# A Nanobody Against a Ribbon-Helix-Helix CopG Domain Protein

The starting design was a nanobody (VHH) set against a largely helical surface of its target, a ribbon-helix-helix protein CopG domain-containing protein. Every structure and outcome described here was computed, and none was measured in a laboratory.

Target sequence: MTSTISVRLSKLLQEELSRIEKKWHTDRSEVIRRLLAEAIQQWKIENSLEQLSKNKISIGKASEECGVSIWEMIDLIKEKNISWPGYSEKDLEEDLRILEKK

Starting nanobody: QVQLQESGGGLVQAGGSLRLSCAASGRTDSIVEVGWFRQAPGTEREFVAAIDWSSGITYYADSVKGRFTISIDKAKNTVYLQMNSLKPEDTAVYYCAAYAVSSSGIGSTYWGQGTQVTVSS

Modelled complex:
Amino acid sequence: MTSTISVRLSKLLQEELSRIEKKWHTDRSEVIRRLLAEAIQQWKIENSLEQLSKNKISIGKASEECGVSIWEMIDLIKEKNISWPGYSEKDLEEDLRILEKK
Amino acid sequence: QVQLQESGGGLVQAGGSLRLSCAASGRTDSIVEVGWFRQAPGTEREFVAAIDWSSGITYYADSVKGRFTISIDKAKNTVYLQMNSLKPEDTAVYYCAAYAVSSSGIGSTYWGQGTQVTVSS
């Protein structure tokens, strides 16, 4: 099921959307759908990382909400330098050993 | 605390199919997610597919979506990777992986020893 929503956009934002429409060779609705999907995905990741750092959500639940594997979620934790209680000293040592194998 | 053993690798022609198996033993009640990674010579080990042990939700790398299917048989503590429409670029050593969490809440990844998959043109 799909629905239509309406939002008021500033003139500046409309101009920027037009530039993206030209670059992507597509219409405004498709540009909005793609950008919105990406923004919501980024919000989910940031929100989950924050909740993980506060020990308010499990890694399994975070990965499910973000639509990524636990290993992809762990990569995000490492990339963002998040302090996460489930990341042991042993896991850090193993990760460093794997990197040094290169 | 978790041991993994892969099987089912081999030589197959492009367009063919192959099914990998990974038997888990040890503290399998601690497993949260299982999956497959692969590594071709001279490249980094890359994610292929994963499945949540309890919920059955699956995740796939873009390069294998629509061609590979991951599944589990909890009664046998076994994870499968059905690989269809194989391409030469799928040639790699495939590793089974399990993410398991202890009663203290600390998780670790356990690795199998790998099984070779070779896809000839």

Residues are numbered sequentially along each chain, not by an antibody scheme. The binder's CDR1 placed V32 and E33 against target I70, while CDR2 laid Y59 along the target's G67–S69 loop. Binder E33, F37, A50, A97, Y99 and T109 surrounded target W71. Farther along CDR3, I106 met target S88, and S108 hydrogen-bonded to target D91. Each round altered the best design so far, called the template.

## Round 1: Y59N+A97I+A98W

Binder Y59 lay along target G67, V68 and S69. In CDR3, A97 rested on target W71, and A98 grazed it. With all three replaced, binding was predicted to be far poorer. No reliable pose emerged. Lost loop contact or crowding near the target tryptophan could have been responsible.

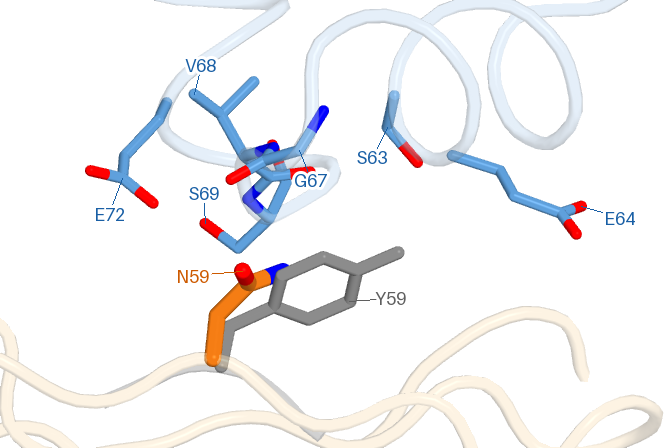
Y59N overlaid on the earlier pose near target G67, V68 and S69, with the old side chain gray, the new one orange and target residues blue. In every panel, a dashed line is a polar contact in that particular model; the text follows the consensus of the predictions, so the two can differ.

## Round 2: V34I+Y99F+T109A

In CDR3, Y99 contacted target I59, I70, W71 and I74, and T109 hydrogen-bonded to W71, which CDR1's V34 only brushed. For this variant, the predicted affinity declined. The binder could not be placed with confidence. Alanine cannot supply threonine's side-chain hydrogen bond, a plausible cost, but no substitution was isolated.

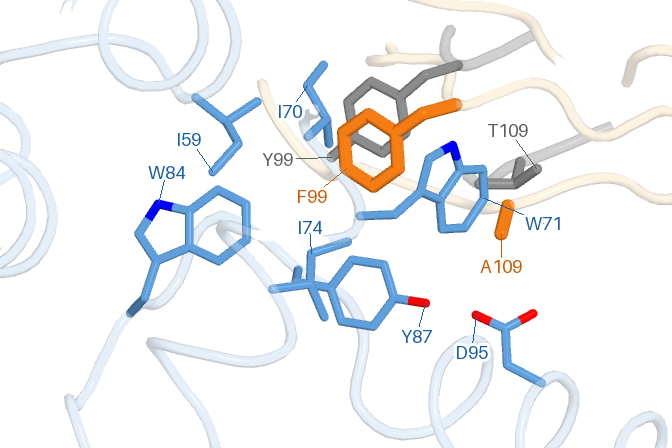
Y99F+T109A beside target I59, I70, W71 and I74.

## Round 3: V32D

V32 of CDR1 leaned on target I70. Modeling suggested that, upon V32D, the binder lost much of its affinity. There was no dependable pose, but a carboxylate beside isoleucine would probably shed water without gaining a polar partner.

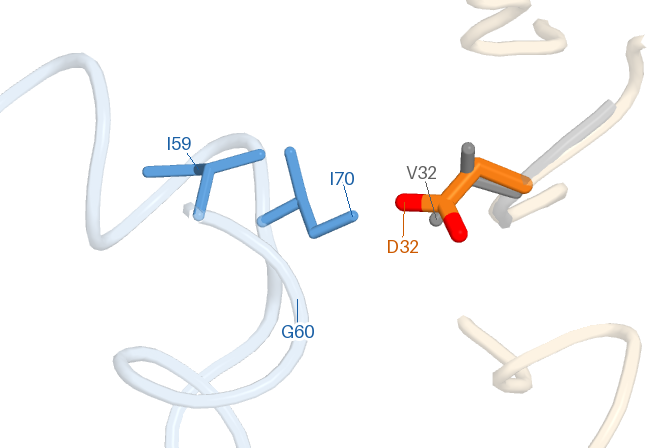
V32D overlaid on the earlier pose near target I59, G60 and I70.

## Round 4: Y59D

Aspartate replaced the CDR2 tyrosine that covered target G67, V68 and S69. With this substitution alone, binding was expected to be much poorer. No convincing complex formed. A flat ring can lie across exposed loop backbone, and a short, charged side chain presumably could not cover that surface.

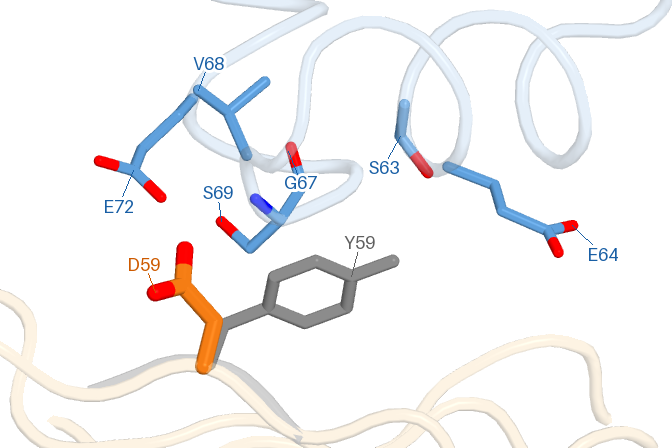
Y59D superimposed on the earlier pose beside target G67, V68 and S69.

## Round 5: D52W

D52 of CDR2 had no consistent contact with the target. For the D52W variant, the computed affinity improved, and it became the template.

The tryptophan reached target G60, I70, D95 and L99, and the pose shifted. In CDR3, V101 met target Y87, and G107 formed a backbone-to-backbone hydrogen bond with it, while binder I106 and S108 released target S88 and D91. The gain may have come from surface buried by the indole, from the reseated CDR3, or from both.

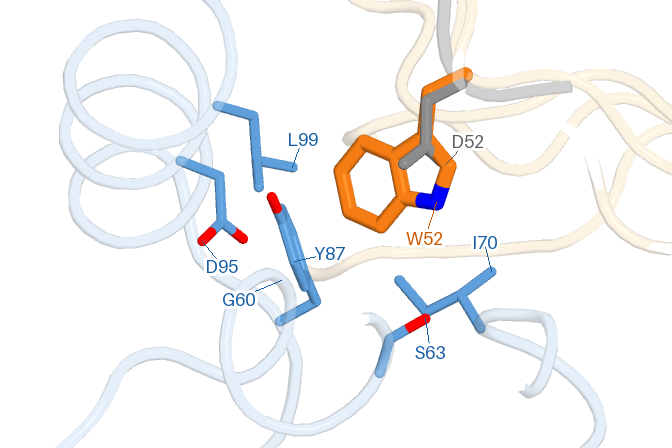
D52W among target G60, I70, D95 and L99, with the old binder overlaid on the new pose.

## Round 6: E33Q+Y99F+S103G

Binder E33 touched target S69, I70 and W71 and hydrogen-bonded to the I70 backbone. Binder Y99 sat among target I70, W71, I74 and Y87, whereas S103 of CDR3 had no steady partner. Modeling suggested that the binder gained affinity, and all three substitutions were carried forward.

Q33 kept the backbone bond and added a hydrogen bond to target S63. F99 retained the tyrosine's neighbors, and G103 remained unengaged. A neutral amide that both donates and accepts hydrogen bonds may have suited this site, as may a less polar ring, but their contributions could not be separated.

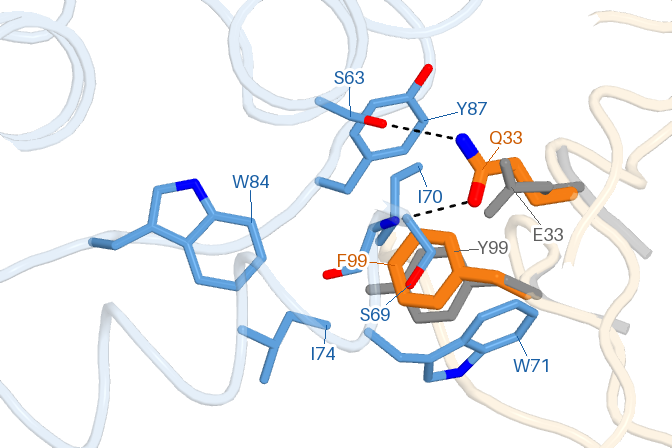
E33Q+Y99F with target S63, I70, W71, I74 and Y87.

## Round 7: S54D+S55R+Y59L

Within CDR2, S54 skimmed target L96 and L99, S55 rested on that same L99, and Y59 covered the target's G67–S69 loop. With these three substitutions, binding was predicted to be far poorer. The pose was uncertain. Charges beside the leucines and removal of the aromatic ring were both plausible penalties.

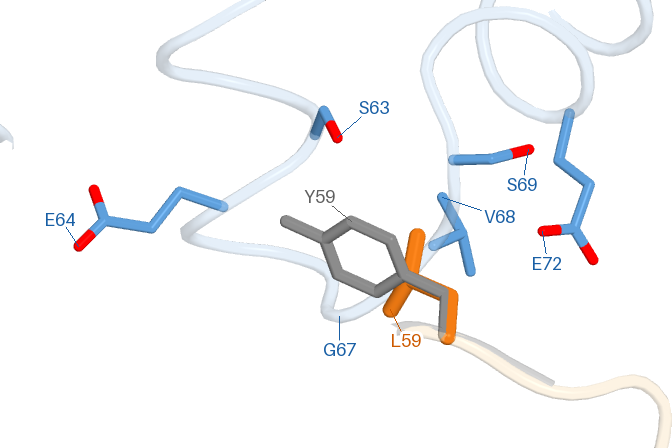
Y59L overlaid on the earlier pose near target G67, V68 and S69.

## Round 8: F99L

Binder F99 nestled against target I70, W71, I74 and Y87. For the F99L variant, the predicted affinity fell sharply, and no trustworthy pose remained. Since leucine is also nonpolar, the site apparently depended on the ring's size and flatness as well.

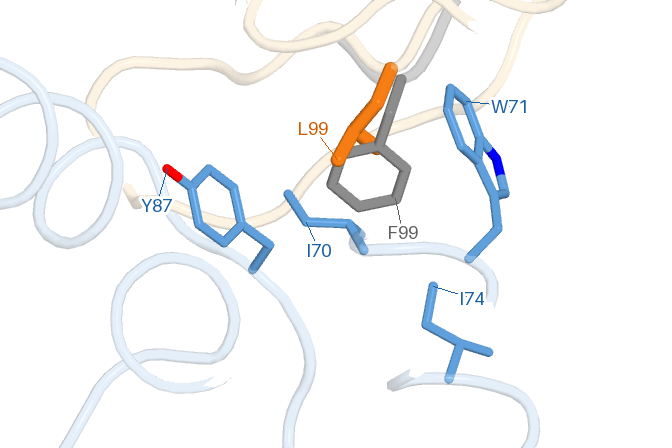
F99L superimposed on the earlier pose among target I70, W71, I74 and Y87.

## Round 9: V32D+Q33E+F99Y

Two reversions accompanied the replacement of binder V32, which touched target I70 and Y87. Binder Q33 bonded to target S63 and the I70 backbone, and F99 occupied its nonpolar site. Modeling suggested that the binder lost affinity.

In a shifted pose, D32 had no stable contact, E33 lacked the bond to target S63, and Y99 kept the ring's partners. Binder W52 and S55 left target L99, and V101 left target Y87, although W52 gained target I70 and I106 gained target G86 and Y87. Given round 3, the aspartate probably contributed to the decline.

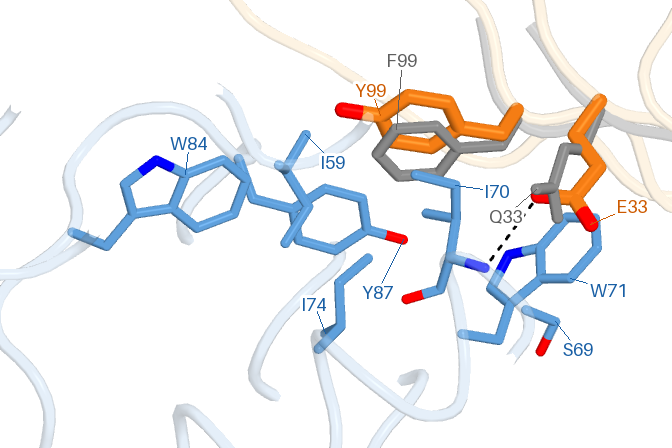
Q33E+F99Y near target S69, I70, W71 and Y87, with the old binder overlaid on the new pose.

## Round 10: Y59L

This time only binder Y59, lying over target G67, V68 and S69, was changed. With leucine there, binding was expected to be far poorer. No secure placement was found. A branched aliphatic group seemed unable to stand in for tyrosine, and this substitution could by itself have accounted for round 7.

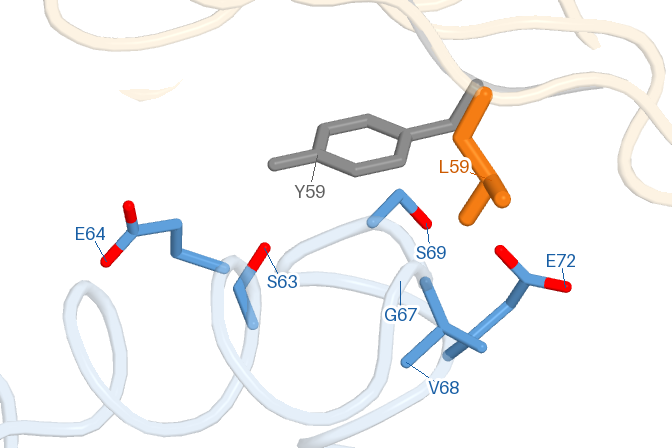
Y59L laid onto the earlier pose beside target S63, G67, V68 and S69.

## Round 11: W52D+S54T+I106L

Binder W52 contacted target G60 and L99. Binder S54 only grazed target L96 and L99, as I106 did target P85 and Y87. For this variant, the modeled affinity improved, and it became the template.

The restored D52 made no steady contact, but T54 settled on both target leucines, and L106 on target S88. Binder Y59 gained a hydrogen bond to target S63, I57 met target E64, and Q33 exchanged target W71 for S69. Threonine's added methyl group plausibly suited the leucines, though no substitution could be credited separately. In this combination, the once helpful tryptophan was dispensable.

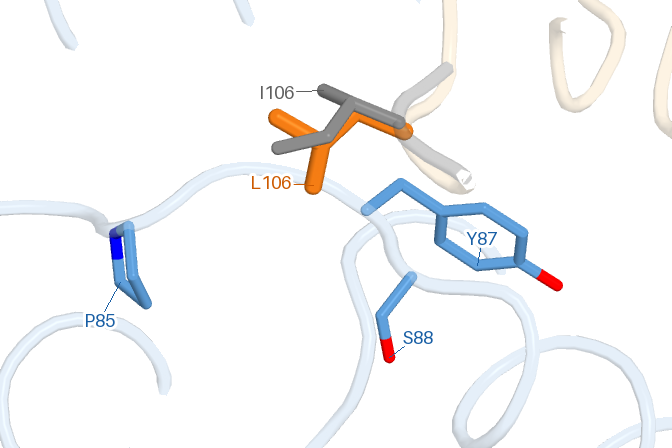
I106L beside target P85, Y87 and S88.

## Round 12: Q33I

Binder Q33 lay against target S69 and I70, with hydrogen bonds to S63 and the I70 backbone. Modeling suggested that, upon Q33I, the binder lost a great deal of affinity. No reliable complex resulted. Isoleucine's side chain cannot form hydrogen bonds, and its branching may also have fitted badly.

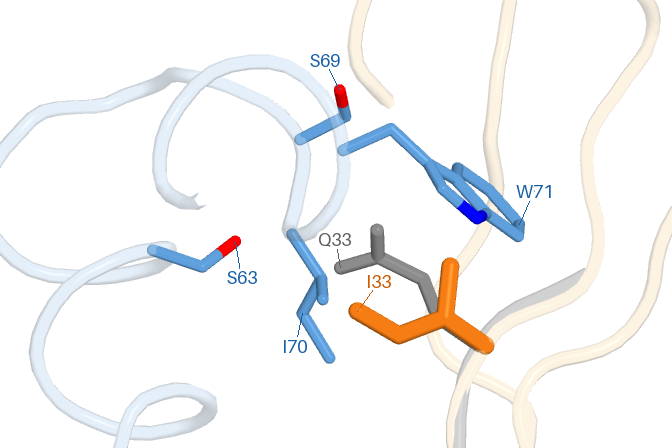
Q33I overlaid on the earlier pose near target S63, S69, I70 and W71.

## Round 13: F99V

The ring of binder F99 still touched target I70, W71, I74 and Y87. With valine in its place, binding was predicted to be much poorer, and the pose was unresolved. Shorter even than leucine, valine probably could not span these partners.

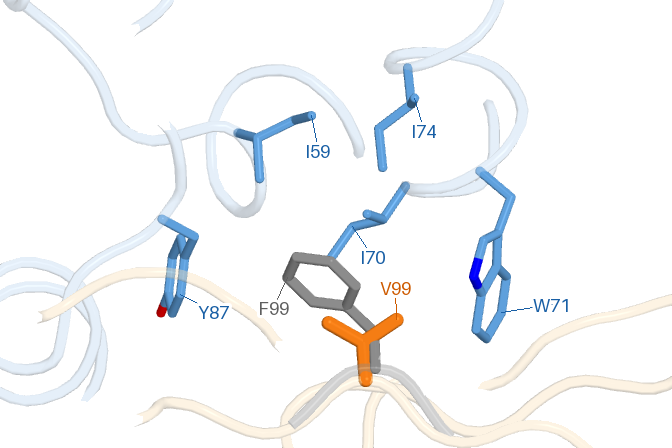
F99V laid onto the earlier pose among target I70, W71, I74 and Y87.

## Round 14: Y59S+G105T+L106I

Binder Y59 bonded to target S63 and covered the G67–S69 loop. In CDR3, G105 brushed target Y87, and L106 rested on target S88. For this variant, the computed affinity declined.

S59 retained only target V68. T105 grazed target G86, and I106 made just glancing contact with target P85, G86 and S88. Thinner packing at either site could have explained the loss, and serine's hydroxyl apparently lacked the reach of tyrosine's.

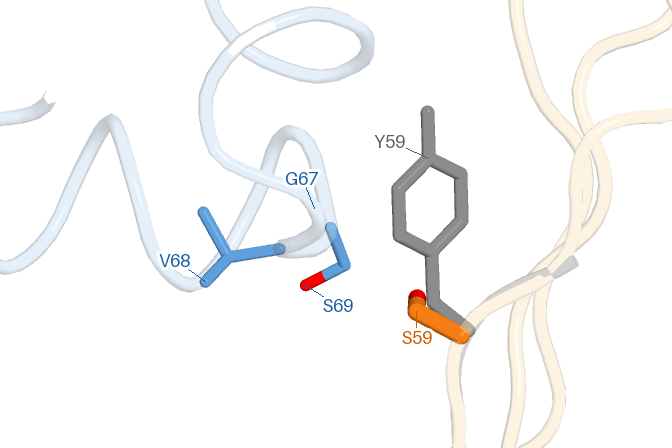
Y59S beside target G67, V68 and S69, with the old binder overlaid on the new pose.

## Round 15: S30N+F99H+L106G

S30 of CDR1 lightly touched target L92, while binder F99 filled its nonpolar site and L106 met target S88. Modeling suggested that these substitutions cost the binder much of its affinity.

It adopted a different pose, in which H99 held only target W71, and neither N30 nor G106 had a steady partner. Histidine's smaller, more polar ring probably replaced phenylalanine poorly, although removing the leucine side chain may have added to the loss.

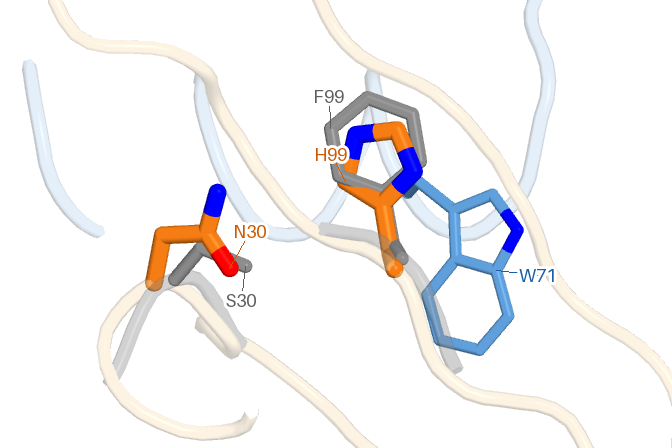
S30N+F99H with target W71, the old binder overlaid on the new pose.

## Round 16: Q33Y+G35Y+G105A

Binder Q33 hydrogen-bonded to target S63 and I70, while binder G35 and G105 skimmed target W71 and Y87, respectively. With all three enlarged, binding was expected to be far poorer. No credible pose was obtained. The tyrosines may have disrupted glutamine's bonds and crowded the space for target W71.

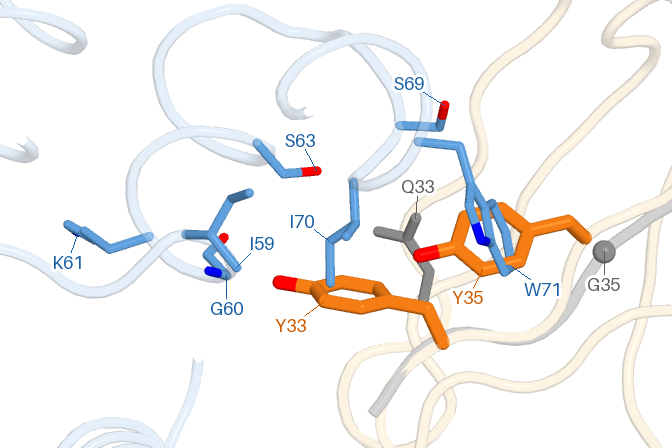
Q33Y+G35Y superimposed on the earlier pose near target S63, I70 and W71.

## Round 17: Y59D+G105K+L106F

Binder Y59 engaged target S63 and the G67–S69 loop, G105 lay just within reach of target Y87, and L106 contacted target S88. For this variant, the predicted affinity declined steeply. The new contacts could not be established. Y59D had been damaging alone in round 4 and may have sufficed here, leaving the CDR3 substitutions unjudged.

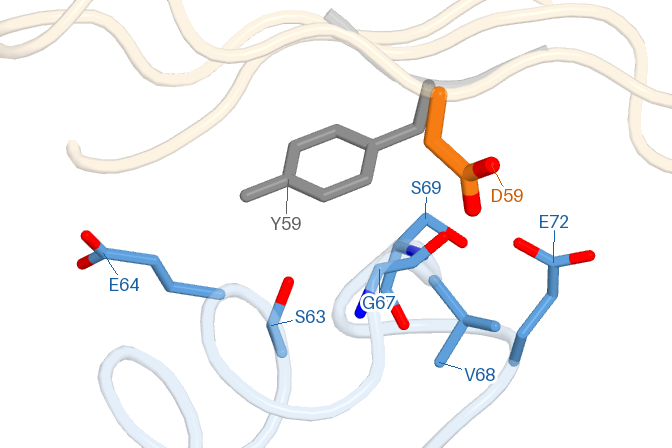
Y59D overlaid on the earlier pose beside target S63, G67, V68 and S69.

## The resulting design: E33Q+S54T+Y99F+S103G+I106L

The template from round 11 was the best design overall. It was predicted to bind far better than the starting nanobody, with moderate confidence in the modeled interface.

Final sequence: QVQLQESGGGLVQAGGSLRLSCAASGRTDSIVQVGWFRQAPGTEREFVAAIDWTSGITYYADSVKGRFTISIDKAKNTVYLQMNSLKPEDTAVYYCAAFAVSGSGLGSTYWGQGTQVTVSS

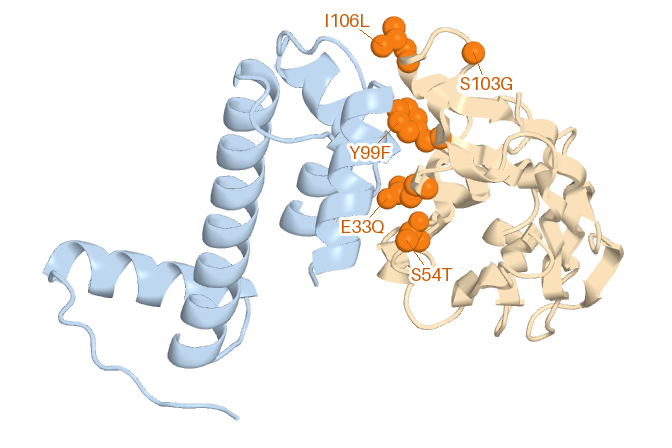
The whole final complex, with the target pale blue, the binder pale orange and side chains that differ from the start as orange spheres.

## What the target asked of a binder

The predictions favored an interface built around target I70 and W71. Binder F37, A50, A97 and the hydrogen-bonding T109 enclosed the tryptophan, and nonpolar V32 covered the isoleucine. Binder position 99 called for a six-membered aromatic ring, phenylalanine in the best design. Position 33 favored a hydrogen-bonding side chain, with glutamine engaging both target S63 and the I70 backbone. Position 59 favored tyrosine across the target's G67–S69 loop.

At the margins, the best design set binder T54 against target L96 and L99, V101 and the G107 backbone against target Y87, and L106 against target S88, although none of these contacts was tested in isolation.

The predictions most clearly disfavored aspartate at binder position 32, isoleucine at 33, aspartate or leucine at 59, and leucine or valine at 99. Added bulk around target W71 and charges beside the target leucines also looked unfavorable, but that evidence came only from combined substitutions.